Side-chain changes in a minibinder against a bacterial NUDIX hydrolase

The target was a bacterial hydrolase of the NUDIX family.

Target sequence: MIKSTVCYLIRDGKWLMLLRNKKQHDLNYGKWIGIGGKLKKEETPYECMVREVTEETGYLVQSAQYCGVIHFHYNHHEDEEIYVYQSNDYVGTLQECNEGTLAYISQNEVLDLELWEGDRIFLEKMFRNEIPFSIRLYYDENETLIKSEVKEANTNE

Starting minibinder sequence: SEERRRELRRLLEELEARKKAVMELYKRYQAATGGSAGRDKDLVQAIVDSVLATHAVRQRIEDVLR

In silico complex, binder last:
């Protein structure tokens, strides 16, 4: 089981997105994703999220909101749990990213990007503040979403 | 209650001190990277630890406000 994080940095109605365009063997090559990466041994998701944002963007996240978990299933890929965060509480100066091209994208335009098909499902929930979520996504060998399962992780009331 | 208000003031002062400490570490990181993000892993880890400490103070403030 691979464990990873993704964080969407939001400011002035725009979402910081990363086009993965540097390495052709990258699973995400040609896709726009949030900022994140794999957990290190004994690292918590929150620690990983802060580290990855600092390393990939140069920004300092001061606080972030947990949005949910994605269980990613892609044929011949090890299963992955992705912990999703968002933040509008960050400072600093954006730096170049070795993983790809960073750009702020207006919220109304995010769903027009070349995304993993299943990302639209949880991004729409984030737009509507329907968090936290637990979503299972199944892709075939052609990166086509063939099944999705959405569960409300509503344990706090 | 006056006891609750005093504790909250103490926590808010601690929060500001920790935010300042995080910013000092971050300024060192910016100076050290020179546009090459992620090069100083020890400094990045220090920043992560400092952000977590700040997060913990925020949680204590929320607990007092309940």
């Amino acid at each position: 089981m691979i464990k990873s994080t993704v964080c969407y940095l939001i400011r002035d109605g725009k979402w910081l997105m990363l086009l993965r365009n540097k390495k052709q063997h990258d699973l995400n090559y040609g896709k726009w994703i949030g900022i994140g990466g794999k957990l290190k041994k004994e690292e918590t998701p929150y620690e990983c999220m802060v580290r990855e944002v600092t390393e990939e963007t140069g920004y300092l996240v001061q606080s972030a909101q947990y949005c949910g978990v994605i269980h990613f299933h892609y044929n011949h890929h090890e299963d992955e749990e992705i912990y999703v965060y968002q933040s509008n509480d960050y400072v600093g100066t954006l730096q170049e990213c070795n993983e790809g091209t960073l750009a702020y994208i207006s919220q109304n335009e995010v769903l027009d990007l070349e995304l993993w098909e299943g990302d639209r499902i949880f991004l729409e929930k984030m737009f509507r503040n329907e968090i936290p979520f637990s979503i299972r996504l199944y892709y075939d060998e052609n990166e086509t979403l063939i099944k999705s399962e959405v569960k409300e992780a509503n344990t706090n009331e | 209650s006056e006891e609750r208000r005093r504790e909250l003031r103490r926590l808010l002062e601690e929060l500001e001190a920790r935010k300042k400490a995080v910013m000092e570490l971050y300024k060192r990181y910016q100076a050290a990277t020179g546009g090459s993000a992620g090069r100083d892993k020890d400094l990045v880890q220090a920043i992560v630890d400092s952000v977590l400490a700040t997060h913990a103070v925020r949680q204590r403030i929320e607990d007092v406000l309940r």

All structures and effects on binding described here were computed, and none was measured in a laboratory.

Variant 1. Q30R was predicted to leave binding about the same as in the starting design, which remained the current lead. Q30, in the binder's first helix, only grazed target G92 and T93. Arginine formed hydrogen bonds to the backbone of target G58 and T93 and to the T93 side chain, but these brought no evident gain.

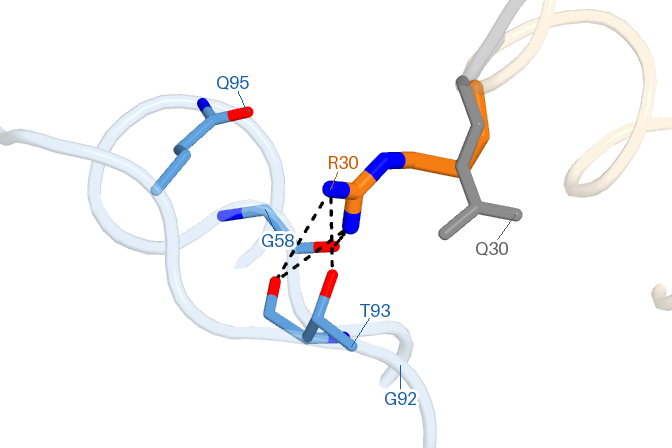
Q30R near target G58, G92, T93 and Q95, with the old side chain gray, the new one orange and target residues blue. Each close-up shows one of several predicted models, with close polar atoms joined by dashes; some don't hold up in repeat predictions, and the text doesn't count them.

Variant 2. L52F/R58Y was predicted to weaken binding greatly. In the binder's second helix, L52 had rested against target E47, while R58 had hydrogen-bonded to the backbone of target Q62 and touched S63. The variant could not be placed reliably on the target. The aromatic rings may have been hard to accommodate, though neither was tested alone.

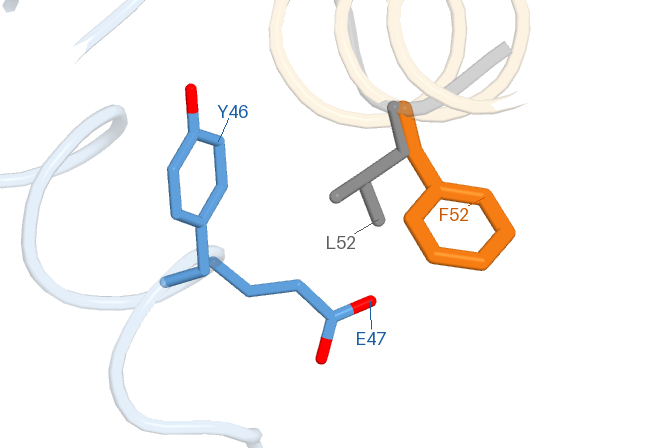
L52F beside target Y46 and E47, with the variant overlaid on the earlier pose.

Variant 3. V22L/V51E was predicted to impair binding severely. Binder V22 had lain against target L60, and binder V51 against target V50. No dependable pose emerged for the variant. Burying a charge beside a valine is usually costly, and leucine may have crowded target L60, so either change could have contributed.

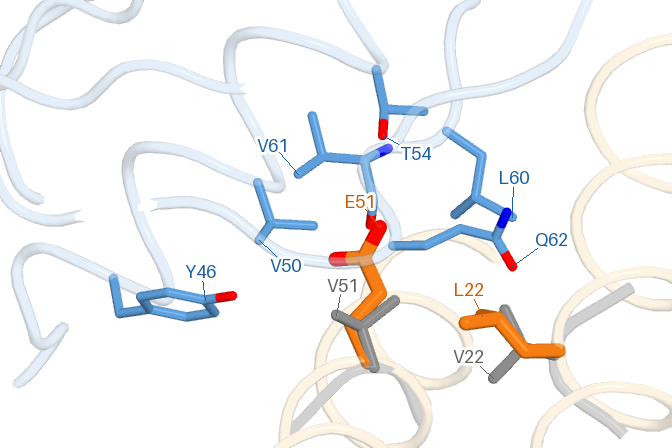
V22L/V51E overlaid on the earlier pose, with target Y46, V50, T54, L60, V61 and Q62.

Variant 4. L52V/R58N was predicted to strengthen binding and became the current lead. The smaller V52 kept the contact with target E47, whereas N58 gave up arginine's contacts with target Q62 and S63. The contacts did not explain the gain, but the backbone hydrogen bond from R58 was evidently dispensable.

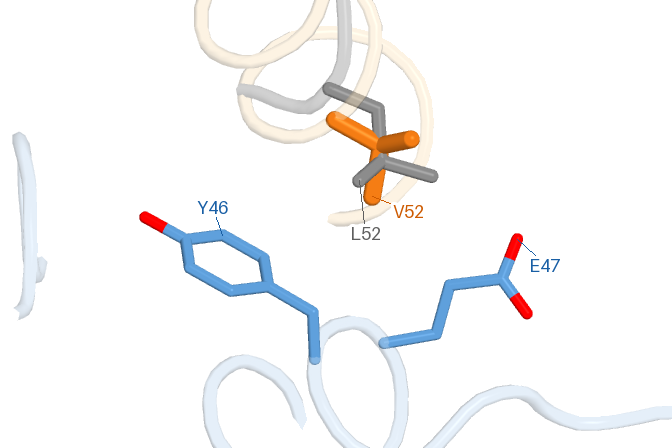
L52V next to target Y46 and E47.

Variant 5. The pair A37S/V44P was predicted to weaken binding. A37, in the binder's loop, had touched target Q95, and V44, in its second helix, had touched target T54. Neither replacement held a stable contact, and the binder shifted. Among other rearrangements, binder K19 gained a salt bridge to target D89, while binder V22 and Y29 left target L60 and T54. Proline lacks a backbone amide hydrogen and may have distorted the helix.

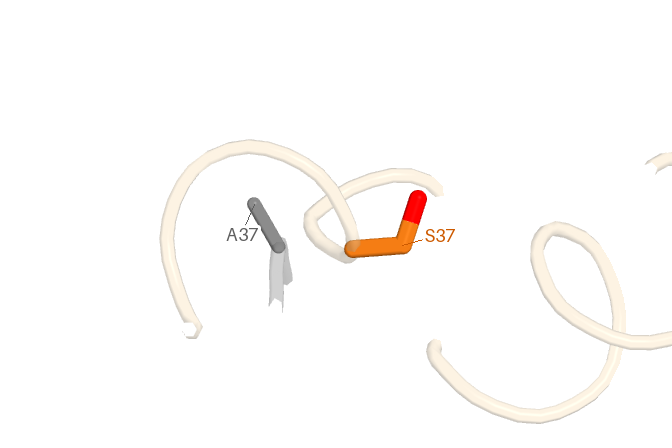
A37S, with the earlier binder overlaid on the new pose.

Variant 6. With K27L/H55E, predicted binding hardly moved, and the current lead was kept. Binder position 27 had no lasting contact with either side chain. Binder H55 had leaned on target Y46, which glutamate only brushed, so a looser contact there seemed tolerable in this pairing.

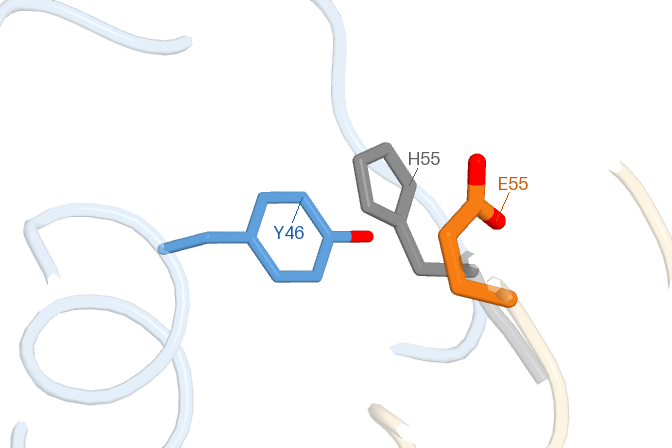
H55E beside target Y46.

Variant 7. K41F/V51K was predicted to weaken binding sharply. Binder K41 had only skimmed target E55, while binder V51 had sat against target V50, and the variant had no trustworthy pose. Together with variant 3, this suggested that position 51 tolerated neither charge, although a second change was present each time.

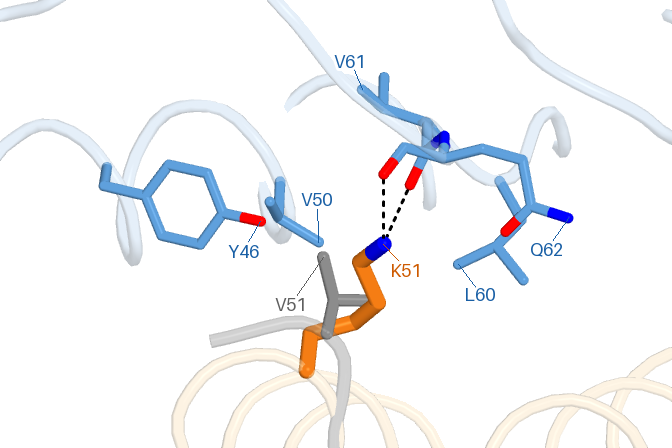
V51K among target Y46, V50, L60, V61 and Q62.

Variant 8. Combining G35N and V44R was predicted to impair binding greatly. R44 kept valine's contact with target T54 and added a salt bridge to target E55. Meanwhile, N35 lost glycine's faint contact with target Q95, and binder Y26 came away from target Y59. An exposed salt bridge competes with water and may have been worth less than the packing that was lost.

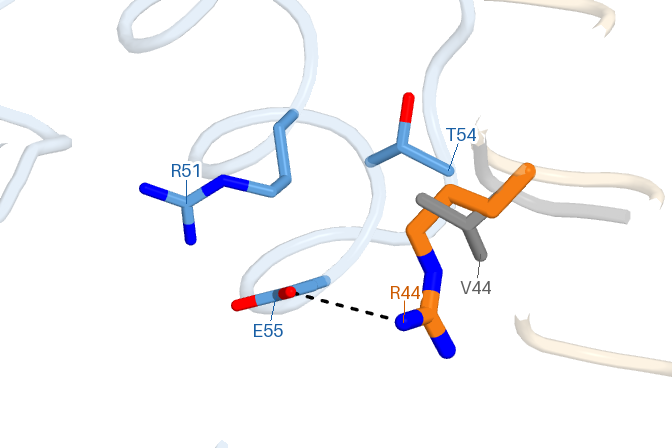
V44R with target R51, T54 and E55.

Variant 9. S36D/V52L was predicted to weaken binding by a wide margin. Binder S36 had lightly touched target Q95, and binder V52 had met target E47, but the variant's placement was too uncertain to assign new contacts. Leucine at 52 had allowed a defined pose in the starting design, which cast some suspicion on the new loop charge without isolating it.

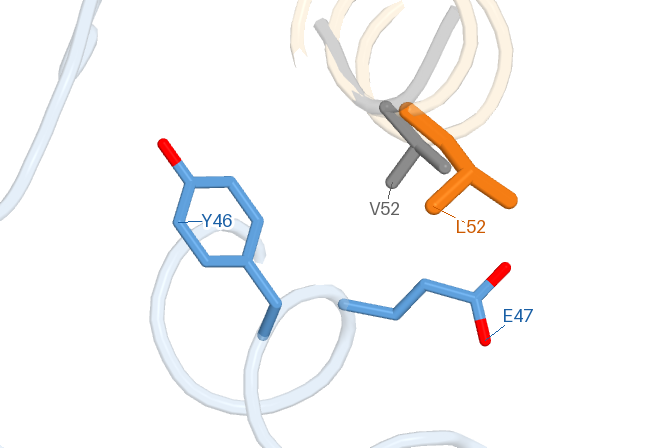
V52L near target Y46 and E47.

Variant 10. V22A alone was predicted to improve binding and was carried forward in the current lead. Valine had pressed against target L60, which alanine scarcely reached. Alanine favors a helix more than the beta-branched valine does, and its small size may also have let the binder's first helix settle more comfortably. Less contact at one position thus came with a better prediction overall.

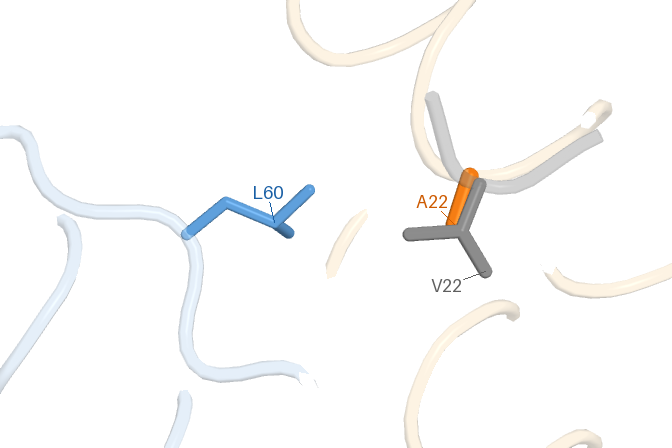
V22A opposite target L60.

Variant 11. G35N/A37P made little difference to predicted binding and was not kept. P37 still lay against target Q95 but lacked alanine's backbone hydrogen bond to it, and N35 lost a marginal contact with the same residue. The tolerance of G35N here pointed toward V44R as the likelier problem in variant 8, though the surrounding sequences differed.

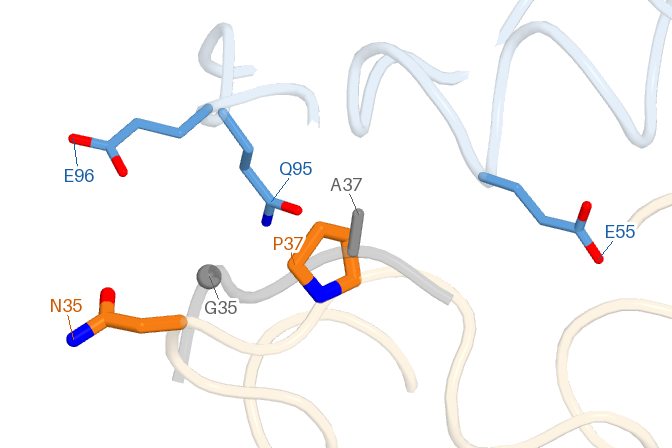
G35N/A37P near target E55, Q95 and E96.

Variant 12. The single change Q30D was predicted to impair binding severely. Aspartate lost glutamine's slight contact with target T93, and binder Y26 separated from target Y59. A short, negatively charged side chain may have been a poor neighbor for the target backbone carbonyls in this region, which pair with hydrogen-bond donors.

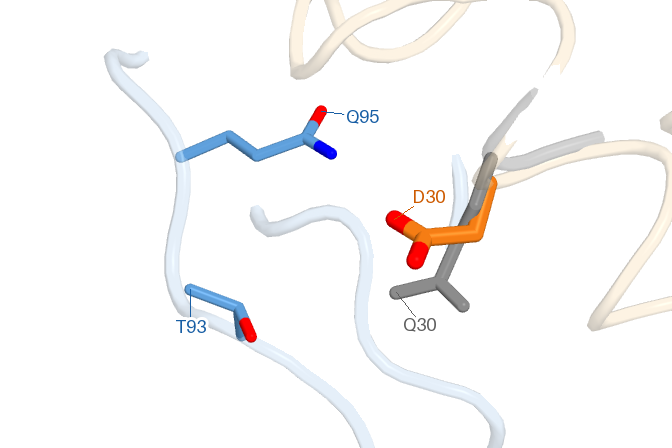
Q30D beside target T93 and Q95.

Variant 13. R39K left predicted binding essentially unchanged, so the current lead stood. Neither side chain at this binder loop position engaged the target consistently, and the swap preserved the positive charge.

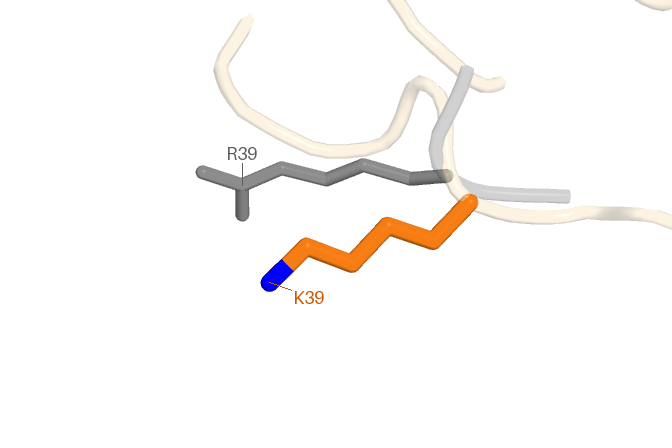
R39K in the binder.

Variant 14. Q30H/H55W was predicted to weaken binding greatly. H30 grazed target T93 as glutamine had, W55 kept histidine's contact with target Y46, and binder A37 gained a contact with target E55. These contacts did not account for so large a loss, and neither change could be singled out.

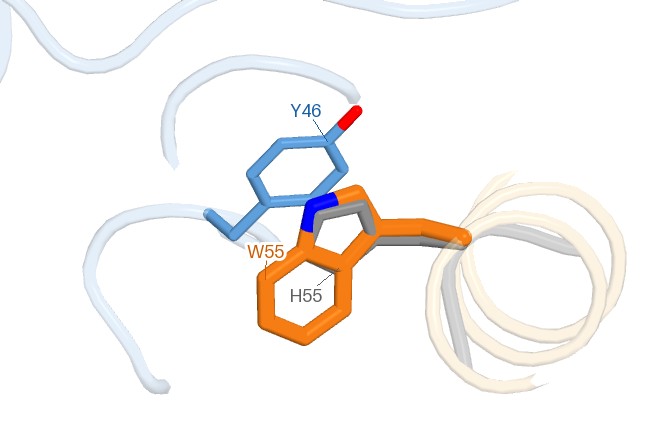
H55W next to target Y46.

Variant 15. Introducing two histidines, Y29H/A37H, was predicted to impair binding. Binder Y29 had rested on target T54, and binder A37 had both touched target Q95 and made a backbone hydrogen bond to it. Neither histidine held on to the target. New contacts from binder K19 to target D89 and from binder M23 to target V91 apparently did not compensate.

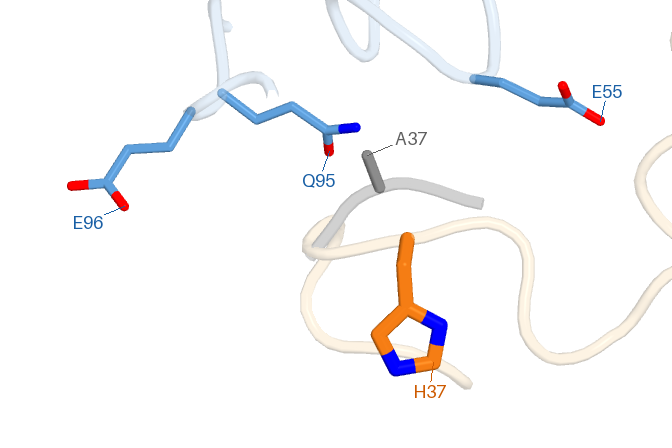
A37H with target E55, Q95 and E96.

Variant 16. V48I was predicted to weaken binding sharply. Binder V48 had nestled among E47, V50 and R51 on a target helix. Isoleucine kept E47 and R51 but lost V50, and binder V44 parted from target T54, although binder M23 gained target V91. One extra carbon was probably enough to disturb a close fit between the helices.

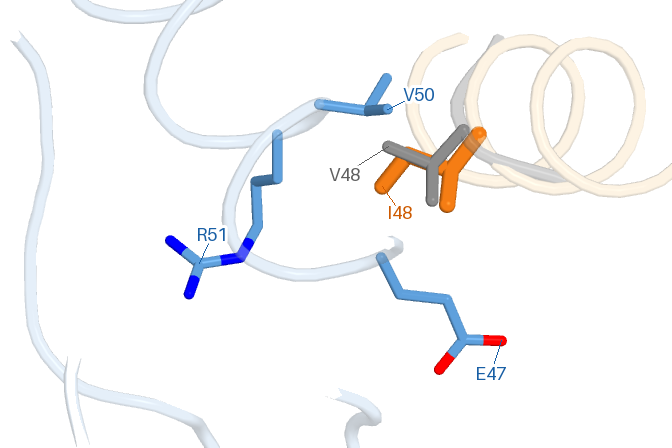
V48I among target E47, V50 and R51.

Variant 17. A22V/H55N was predicted to impair binding. V22 restored the fuller contact with target L60, N55 only just reached target Y46, and binder M23 picked up target V91. Since variant 10 had favored alanine and variant 6 had tolerated a looser Y46 contact, the return to valine was the more plausible cause.

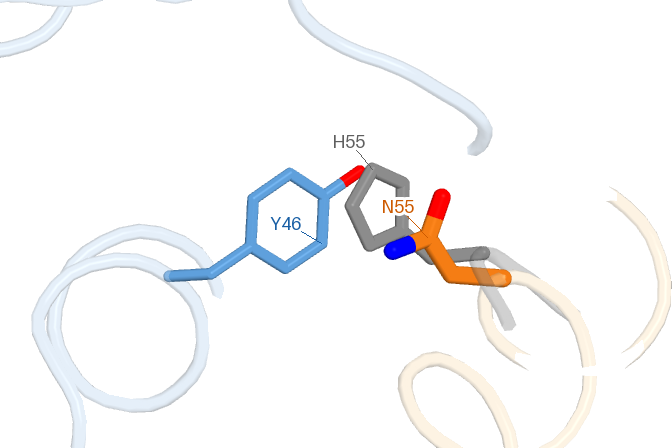
H55N beside target Y46.

Variant 18. Q30R/T54I was predicted to strengthen binding, and both changes entered the current lead. Where glutamine had merely brushed target T93, R30 hydrogen-bonded to its side chain and to the backbone of target G58 and T93. Binder position 54, previously without a stable contact, now grazed target Q62, while binder V52 left target E47. Q30R had made the same bonds without benefit in variant 1, so the gain may have depended on I54 or on the changes adopted in between.

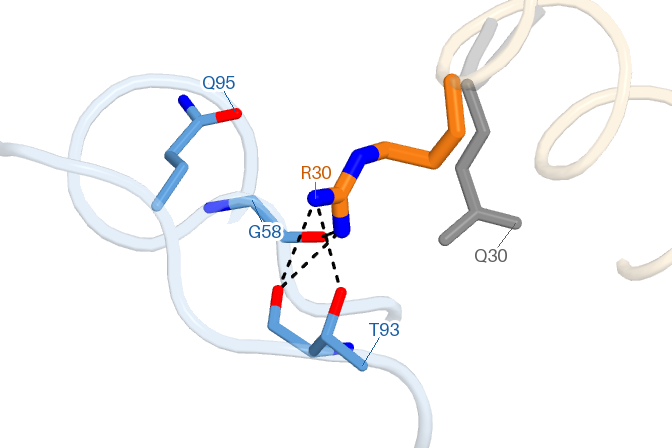
Q30R with target G58, T93 and Q95.

Variant 19. K27R/R39K had no appreciable effect on predicted binding and was not adopted. Both changes conserved charge, and neither binder position had a persistent target contact before or after.

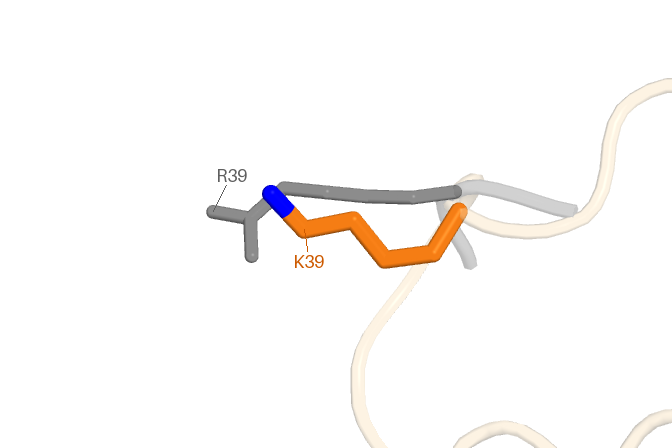
The binder's R39K change in close-up.

The best design overall was variant 18, which carried V22A/Q30R/L52V/T54I/R58N and was predicted to bind far better than the starting design, with a confidently modelled interface.

Final sequence: SEERRRELRRLLEELEARKKAAMELYKRYRAATGGSAGRDKDLVQAIVDSVVAIHAVNQRIEDVLR

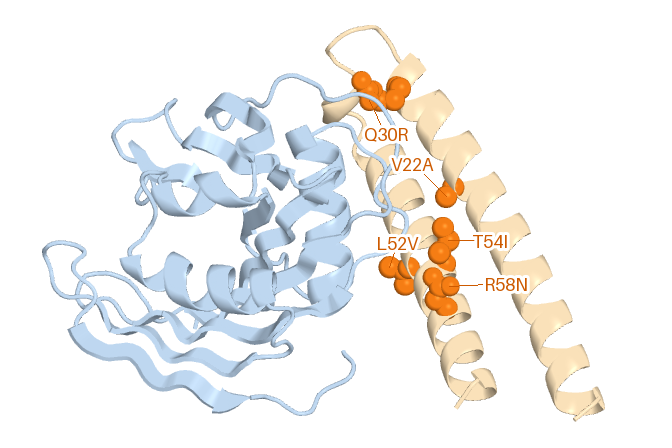
The final complex, with the target pale blue, the binder pale orange and side chains that differ from the start shown as orange spheres.

On the binder's first helix, the predictions favored packing combined with hydrogen bonds to the target's loop backbone. Binder Y26 lay against target G58, Y59, L60 and G92 and bonded to the G58 backbone, flanked by binder M23 on target V91 and binder Y29 on target T54. M23 and Y26 were never varied, so their importance was inferred from contacts alone. Binder position 22 did best with a small alanine, and position 30 accommodated arginine, a long hydrogen-bond donor, whereas aspartate was strongly disfavored.

On the second helix, the predictions favored compact hydrophobic side chains: valine at 48 against target E47, V50 and R51, and valine at 51 against target V50. Binder H55 rested on target Y46, and binder V52, I54 and N58 were favored only as parts of paired changes. Binder positions 27 and 39 tolerated the changes tried. The predictions argued against isoleucine at binder position 48 and, less certainly because the changes came in pairs, against charge at 51, proline or arginine at 44, and bulky aromatic residues at 52, 55 and 58.